Client: Which surface of the target, a TRASH domain-containing protein from Lachnospiraceae, does this nanobody cover? Here are the sequences.

Target: MKEAHCKHCGKRIYNDEIALNIKIFGKQVGYIRCYDCLSEFLGCKSDKLRKTSLFYKNTGCSIFQVKYTYEGEPNE

Starting nanobody: QVQLQESGGGLVQPGGSLRLSCAASGTSVRYSALGWYRQAPGKERELVASILIDLLINYAESVEGRFTISRDNVKNTLYLQMNSLKPEDTAMYYCRDFRYNSWGQGTQVTVSS

The two are predicted to dock like this:
Amino acid sequence: MKEAHCKHCGKRIYNDEIALNIKIFGKQVGYIRCYDCLSEFLGCKSDKLRKTSLFYKNTGCSIFQVKYTYEGEPNE
Amino acid sequence: QVQLQESGGGLVQPGGSLRLSCAASGTSVRYSALGWYRQAPGKERELVASILIDLLINYAESVEGRFTISRDNVKNTLYLQMNSLKPEDTAMYYCRDFRYNSWGQGTQVTVSS
């Protein structure tokens, strides 16, 4: 499985972070940020970002159902 | 090329209201992450309100309960309804498109008696 990293700070990031970047910025986003760097960039608390990702995932938003490999690209 | 044009600022008494508008072109407000910032003289530009997606609407603590961000998809315009204005709300107000990191030129809001 390919690893993904935050473009701003370099930390390992996971599927829900990638999905949230895409939801906010669109499919063509090339600069994927982890929750902490998103929080700083957007001016909202990282806990709120995490809760929002969970809500979309649990309610079936298709963006959050895709398995990503790197930089927001779908695995399938 | 995203273009953002703010309007609706002016001079208002404490306790008054204003609605700011940010007309957008080159992007759709329906699908955009957008926000309002303000900058008072000698201070850093600060986030006032943002609407990133339907569930991510944020306000600065100092304006929560008084300001409301919204958008009109037909007019392709972002709004900031400002109620119960205080002298400390005096600033130049800017709208921002987060995806393209684009800014408008600003509209001045002055709250004084």
């Amino acid at each position: 499985m390919k690893e993904a990293h935050c473009k701003h700070c370099g930390k390992r990031i996971y599927n829900d972070e990638i999905a949230l970047n895409i939801k906010i910025f669109g499919k063509q986003v090339g600069y994927i940020r982890c929750y902490d760097c998103l929080s700083e960039f957007l001016g909202c608390k990282s806990d709120k970002l995490r809760k929002t990702s969970l809500f979309y995932k649990n309610t079936g938003c298709s963006i959050f159902q895709v398995k990503y490999t790197y930089e927001g690209e779908p695995n399938e | 090329q995203v273009q953002l044009q703010e309007s609706g600022g002016g001079l208002v008494q404490p306790g008054g209201s204003l609605r700011l508008s940010c007309a957008a072109s080159g992007t759709s407000v329906r699908y955009s992450a957008l926000g309002w910032y303000r900058q008072a003289p000698g201070k850093e530009r600060e986030l006032v309100a943002s609407i990133l997606i339907d569930l991510l609407i944020n306000y600065a603590e100092s304006v929560e309960g008084r300001f409301t961000i919204s958008r009109d998809n037909v007019k392709n315009t972002l709004y900031l309804q400002m109620n119960s204005l205080k002298p400390e709300d005096t600033a130049m107000y800017y709208c921002r498109d987060f995806r393209y990191n684009s800014w408008g030129q600003g509209t001045q809001v002055t709250v004084s008696s």

Consultant: A largely hydrophobic, helical patch: target residues Lys23 to Phe25, Phe41, Leu42, Lys48, Leu49, Thr52, Phe55 and Tyr56, plus Gly43 and Cys44 in a loop. The binder's CDR2 makes most of the contacts, while CDR3 meets target Phe25, Phe41 and Leu42. Numbering is sequential along each chain. Every structure and outcome here is computed, and nothing is measured.

Client: How would you categorise I53T with F98V?

Consultant: Affinity-enhancing, by prediction, so this mutant becomes the current lead. In CDR2, Thr53 keeps isoleucine's packing against target Lys23, Ile24 and Tyr56, and adds a hydrogen bond to that tyrosine. In CDR3, the smaller Val98 keeps target Leu42 and trades Phe41 for Phe25. Binder Tyr37 and Leu55 also gain hydrogen bonds involving backbone. The fit may be snugger, but neither change can be credited alone.

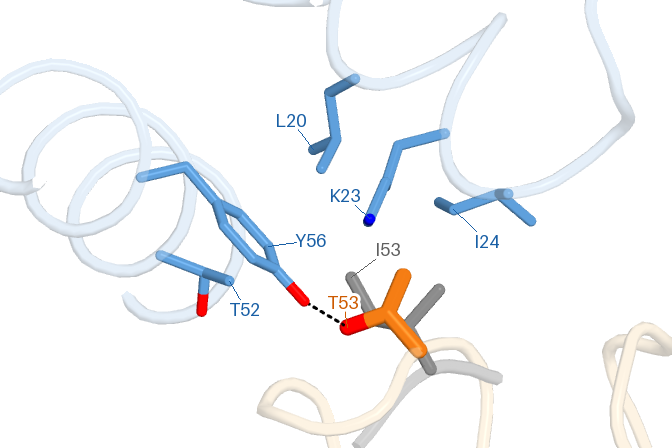
I53T near target Lys23, Ile24 and Tyr56, with the old side chain gray, the new one orange and target residues blue. Throughout, dashed lines are the polar contacts of just the one model drawn; only those that persist from model to model count as bonds in the text.

Client: Is S32A an improvement over the current lead?

Consultant: Yes, a predicted improvement, and it is kept. Neither serine nor alanine at this CDR1 position makes steady contact with the target. Binder Arg96 now rests against target Phe41, so the effect may be indirect.

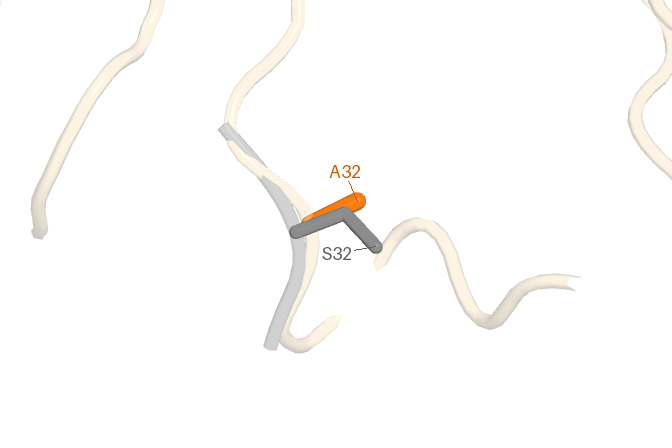
S32A, with no target residue close enough to draw.

Client: Is V98I with R99T likely to gain or lose affinity?

Consultant: Likely to lose a great deal. In the current lead, Val98 touches target Phe25 and Leu42, and Arg99 lies against Phe25. The mutant has no reliably predicted placement. Isoleucine may crowd the site, or threonine may be too short to replace arginine.

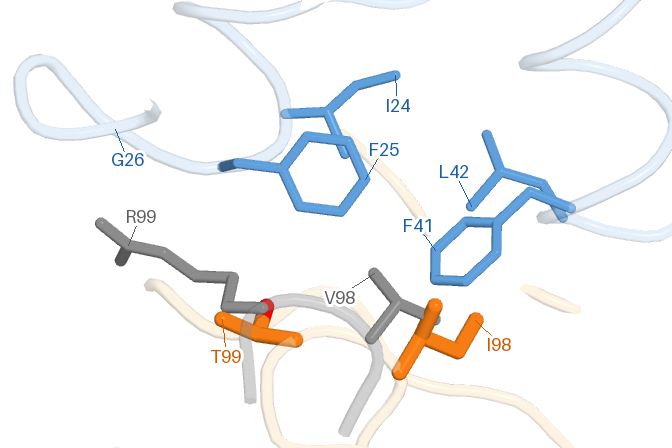
V98I and R99T near target Ile24, Phe25, Phe41 and Leu42.

Client: Does T53Y with V98I lose or gain affinity?

Consultant: It loses heavily in the prediction. Again the binder cannot be placed with confidence. Tyrosine may be too bulky where Thr53 fits against target Lys23, Ile24 and Tyr56. Both mutants with Ile98 fare badly, which makes it suspect, though each carries another change.

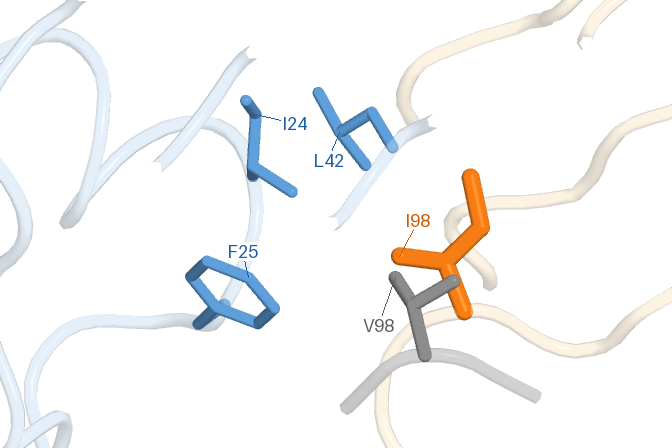
V98I near target Ile24, Phe25 and Leu42.

Client: Which category does I57W fall into?

Consultant: Predicted affinity-enhancing, and it joins the current lead. This CDR2 position hydrogen-bonds to target Lys48 through its backbone with either residue. The tryptophan ring adds no target contact, so the contacts leave the gain unexplained.

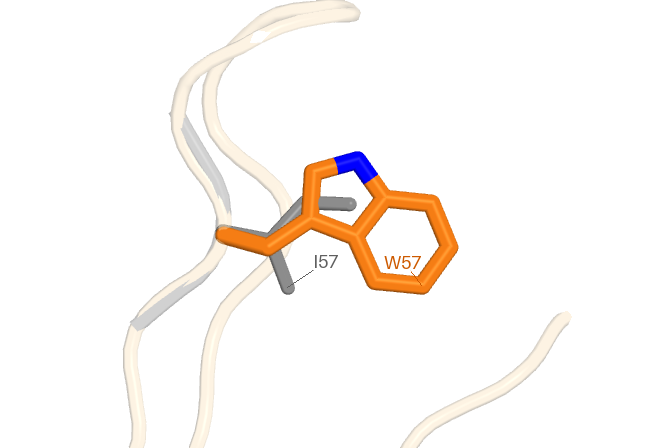
I57W, with no target residue within drawing range.

Client: Does W57S with V98W improve on the current lead?

Consultant: No, it is a big predicted step backward. Ser57 keeps the backbone bond to target Lys48. Trp98 touches target Phe41 and Leu42, much as the original phenylalanine does, and gives up Phe25. In the framework, Tyr37 loses target Leu42 and Leu47 loses target Cys44. A large ring at 98 may displace the framework, though removing Trp57 could also matter.

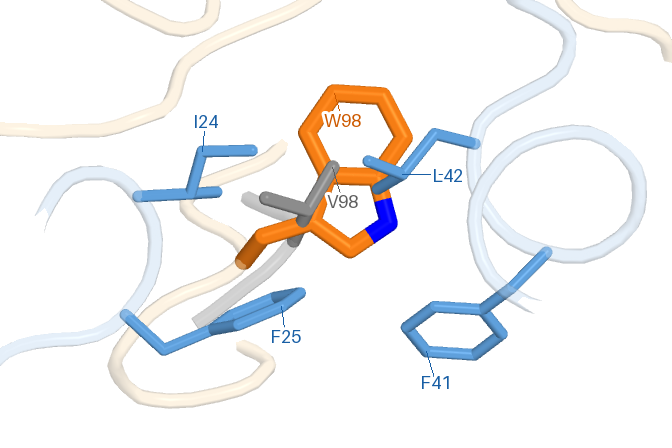
V98W near target Ile24, Phe25, Phe41 and Leu42.

Client: How do you assess L56F?

Consultant: Likely to lose much of its affinity. Binder Leu56, in CDR2, nestles among target Ile24, Lys48, Leu49 and Thr52. Phenylalanine reaches only Lys48 and Thr52, and binder Trp57 loses its backbone bond. A new salt bridge from binder Asp54 to target Lys23 does not compensate. The flat ring probably fits this hollow less well than branched leucine.

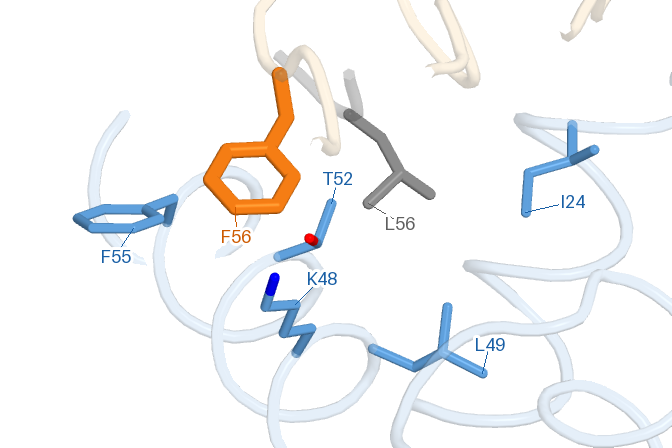
L56F among target Ile24, Lys48, Leu49, Thr52 and Phe55.

Client: Is N101Y a gain or a loss?

Consultant: A predicted loss. Both side chains at this CDR3 position touch target Phe41, but binder Tyr37 and Leu47 lose their hold on target Leu42 and Cys44. The larger ring may shift the binder without finding new partners.

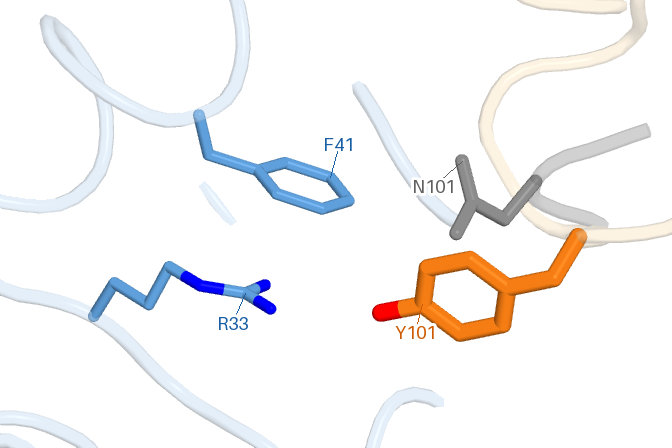
N101Y near target Arg33 and Phe41.

Client: How would you classify L56T?

Consultant: Strongly affinity-reducing, as modelled. Threonine keeps none of leucine's contacts with target Ile24, Lys48, Leu49 and Thr52, and binder Leu55 loses its backbone bond to target Tyr56. A short, polar side chain probably leaves the hollow unfilled and loosens the loop.

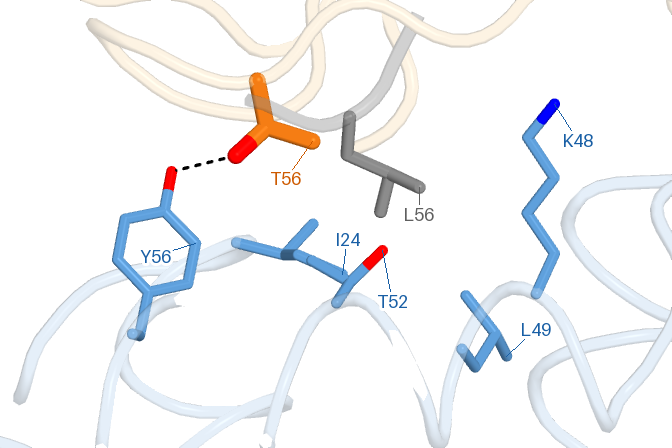
L56T near target Ile24, Lys48, Leu49, Thr52 and Tyr56.

Client: Is D54Q with N58I better than the current lead?

Consultant: No, it is predicted to be far worse. In CDR2, Asp54 packs against and hydrogen-bonds to target Tyr56, whereas glutamine only grazes it. Ile58 keeps asparagine's contact with target Cys44 and adds Lys48, but binder Trp57 loses its bond to that lysine. Extra packing seems a poor trade for those bonds, though either change could be responsible.

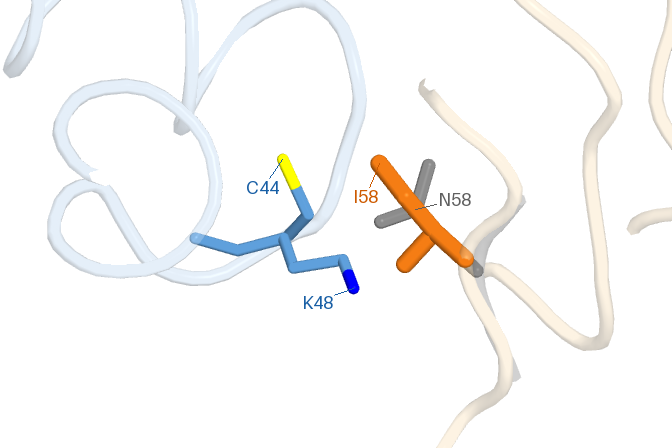
N58I beside target Cys44 and Lys48.

Client: Is L55S likely to gain or lose affinity?

Consultant: Likely neither, so the current lead stays. Like leucine, serine at this CDR2 position touches target Phe55 and Tyr56 and keeps the backbone bond to Tyr56. That suggests the backbone matters more here than the side chain.

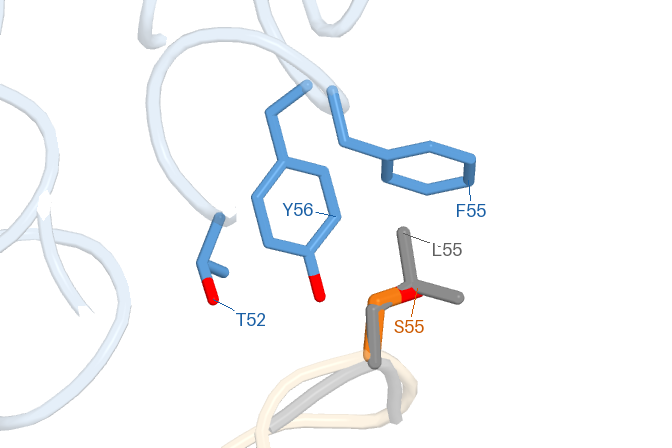
L55S near target Thr52, Phe55 and Tyr56.

Client: Which way does affinity move with Y31D and L52I?

Consultant: It gains, by prediction, and both are carried forward. Position 31, in CDR1, has no steady target contact before or after. In CDR2, Ile52 keeps leucine's contact with target Leu42 and adds Ile24, while binder Leu56 lets go of Ile24 and Thr53 of target Lys23. Isoleucine may suit this hydrophobic spot, but an indirect effect of Asp31 is also possible.

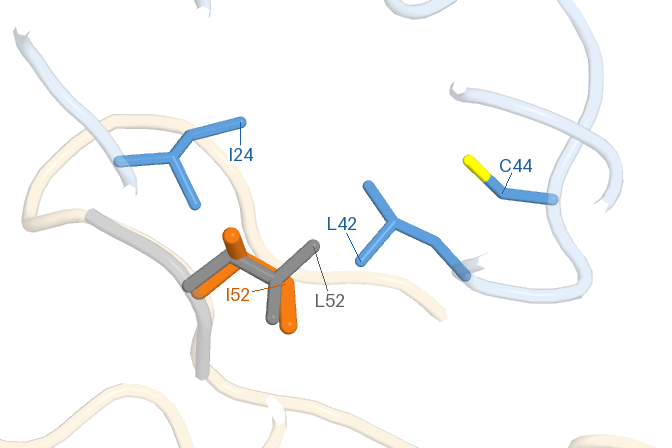
L52I near target Ile24, Leu42 and Cys44.

Client: What is the category for I52L with T53S?

Consultant: Affinity-reducing in the prediction. The restored Leu52 touches target Ile24 and Leu42, just as isoleucine does. Ser53 keeps the hydrogen bond to target Tyr56 but packs against Lys23 instead of Ile24. Threonine's methyl group may be missed, though the two changes cannot be separated.

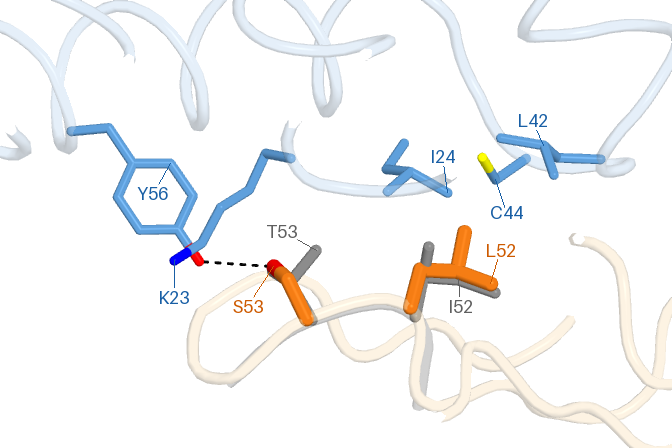
I52L and T53S near target Lys23, Ile24, Leu42, Cys44 and Tyr56.

Client: Does L56N improve on the current lead?

Consultant: No, it is a large computed setback. Asparagine touches and hydrogen-bonds to target Thr52 but gives up Lys48 and Leu49, and binder Thr53 and Arg99 lose target Ile24. It is close to leucine in size, so its polarity is probably the trouble.

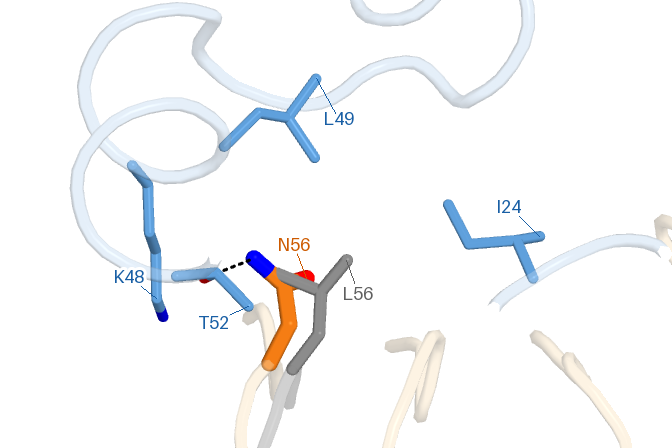
L56N near target Ile24, Lys48, Leu49 and Thr52.

Client: What is your assessment of L55N?

Consultant: Predicted affinity holds about level, and the change is not kept. Asparagine retains leucine's contacts with target Phe55 and Tyr56 and adds a hydrogen bond to the latter. Binder Asp54 loses its own bond to that tyrosine, so the two may cancel.

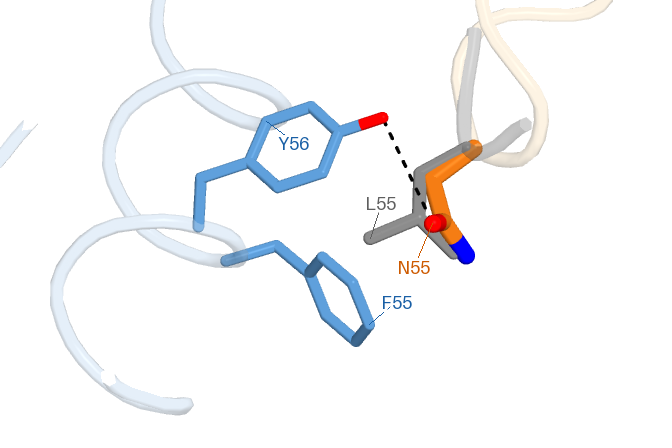
L55N beside target Phe55 and Tyr56.

Client: Does L55Y lose or gain affinity?

Consultant: Neither, as modelled, so leucine stays. Tyrosine keeps the same packing and backbone bond and also reaches target Thr52. Small, polar and aromatic residues all fare alike here, which fits a tolerant position at the interface's edge.

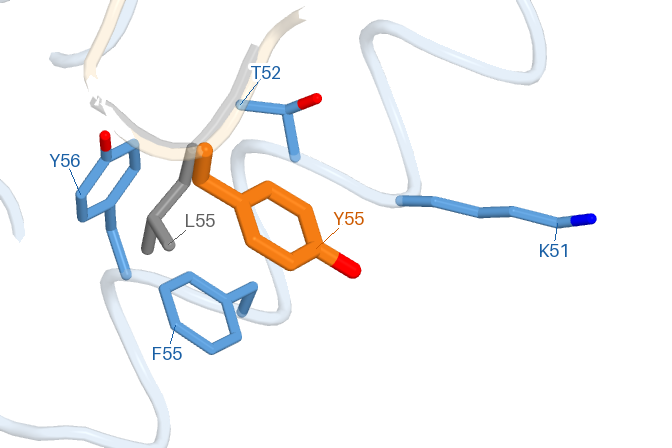
L55Y near target Lys51, Thr52, Phe55 and Tyr56.

Client: How do you categorise L56T now that the current lead carries Asp31 and Ile52?

Consultant: Again sharply affinity-reducing, by prediction. Leucine's packing against target Lys48, Leu49 and Thr52 gives way to a complex with no dependable arrangement. The newer changes evidently do not relieve the need for leucine.

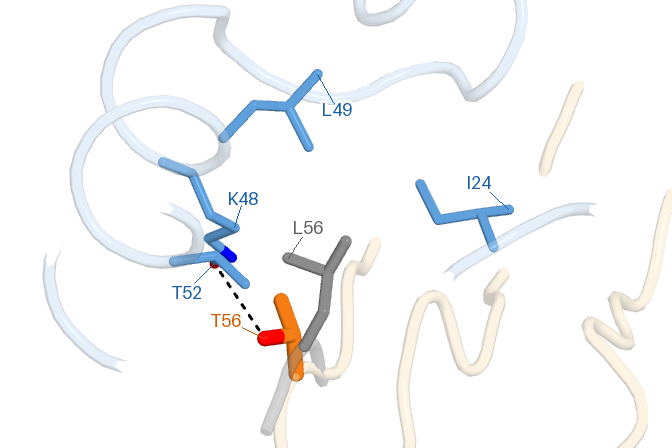
L56T beside target Ile24, Lys48, Leu49 and Thr52.

Client: Which design comes out best overall?

Consultant: The one with Y31D, S32A, L52I, I53T, I57W and F98V. It is predicted to bind far better than the starting nanobody, with a confidently modelled interface.

Final nanobody: QVQLQESGGGLVQPGGSLRLSCAASGTSVRDAALGWYRQAPGKERELVASIITDLLWNYAESVEGRFTISRDNVKNTLYLQMNSLKPEDTAMYYCRDVRYNSWGQGTQVTVSS

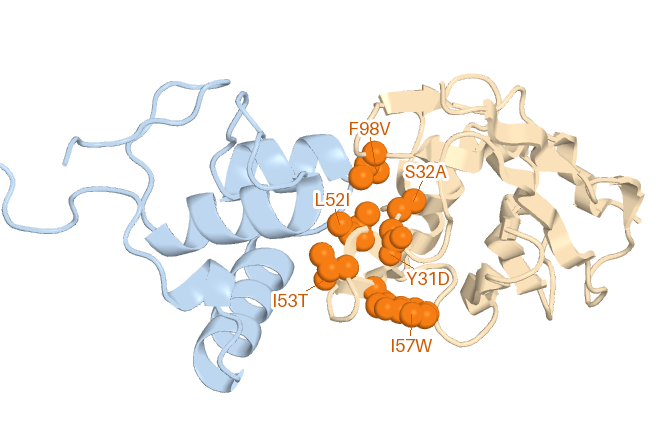
The final complex, with the target pale blue, the binder pale orange and side chains that differ from the start as orange spheres.

Client: What does this target want from a binder?

Consultant: The predictions favor a closely fitted CDR2. The clearest preference is leucine at binder position 56, against target Lys48, Leu49 and Thr52; aromatic and polar replacements both fare badly. Beside it, they favor aliphatic Ile52 over target Ile24 and Leu42, with Thr53 and Asp54 hydrogen-bonding to target Tyr56 and Asn58 to target Lys48. In CDR3, they favor compact Val98 on target Leu42, Arg99 along Phe25 and Asn101 by Phe41. Apart from positions 56 and 101, those preferences rest on paired changes.

Binder positions 55 and 57 supply backbone hydrogen bonds, and 55 accepts varied side chains. Ala32 and Trp57 are favored although their side chains make no steady target contact. The predictions argue against replacing Leu56, adding bulk at 53, 98 or 101, and disturbing framework Tyr37 and Leu47 where they meet target Leu42 to Cys44.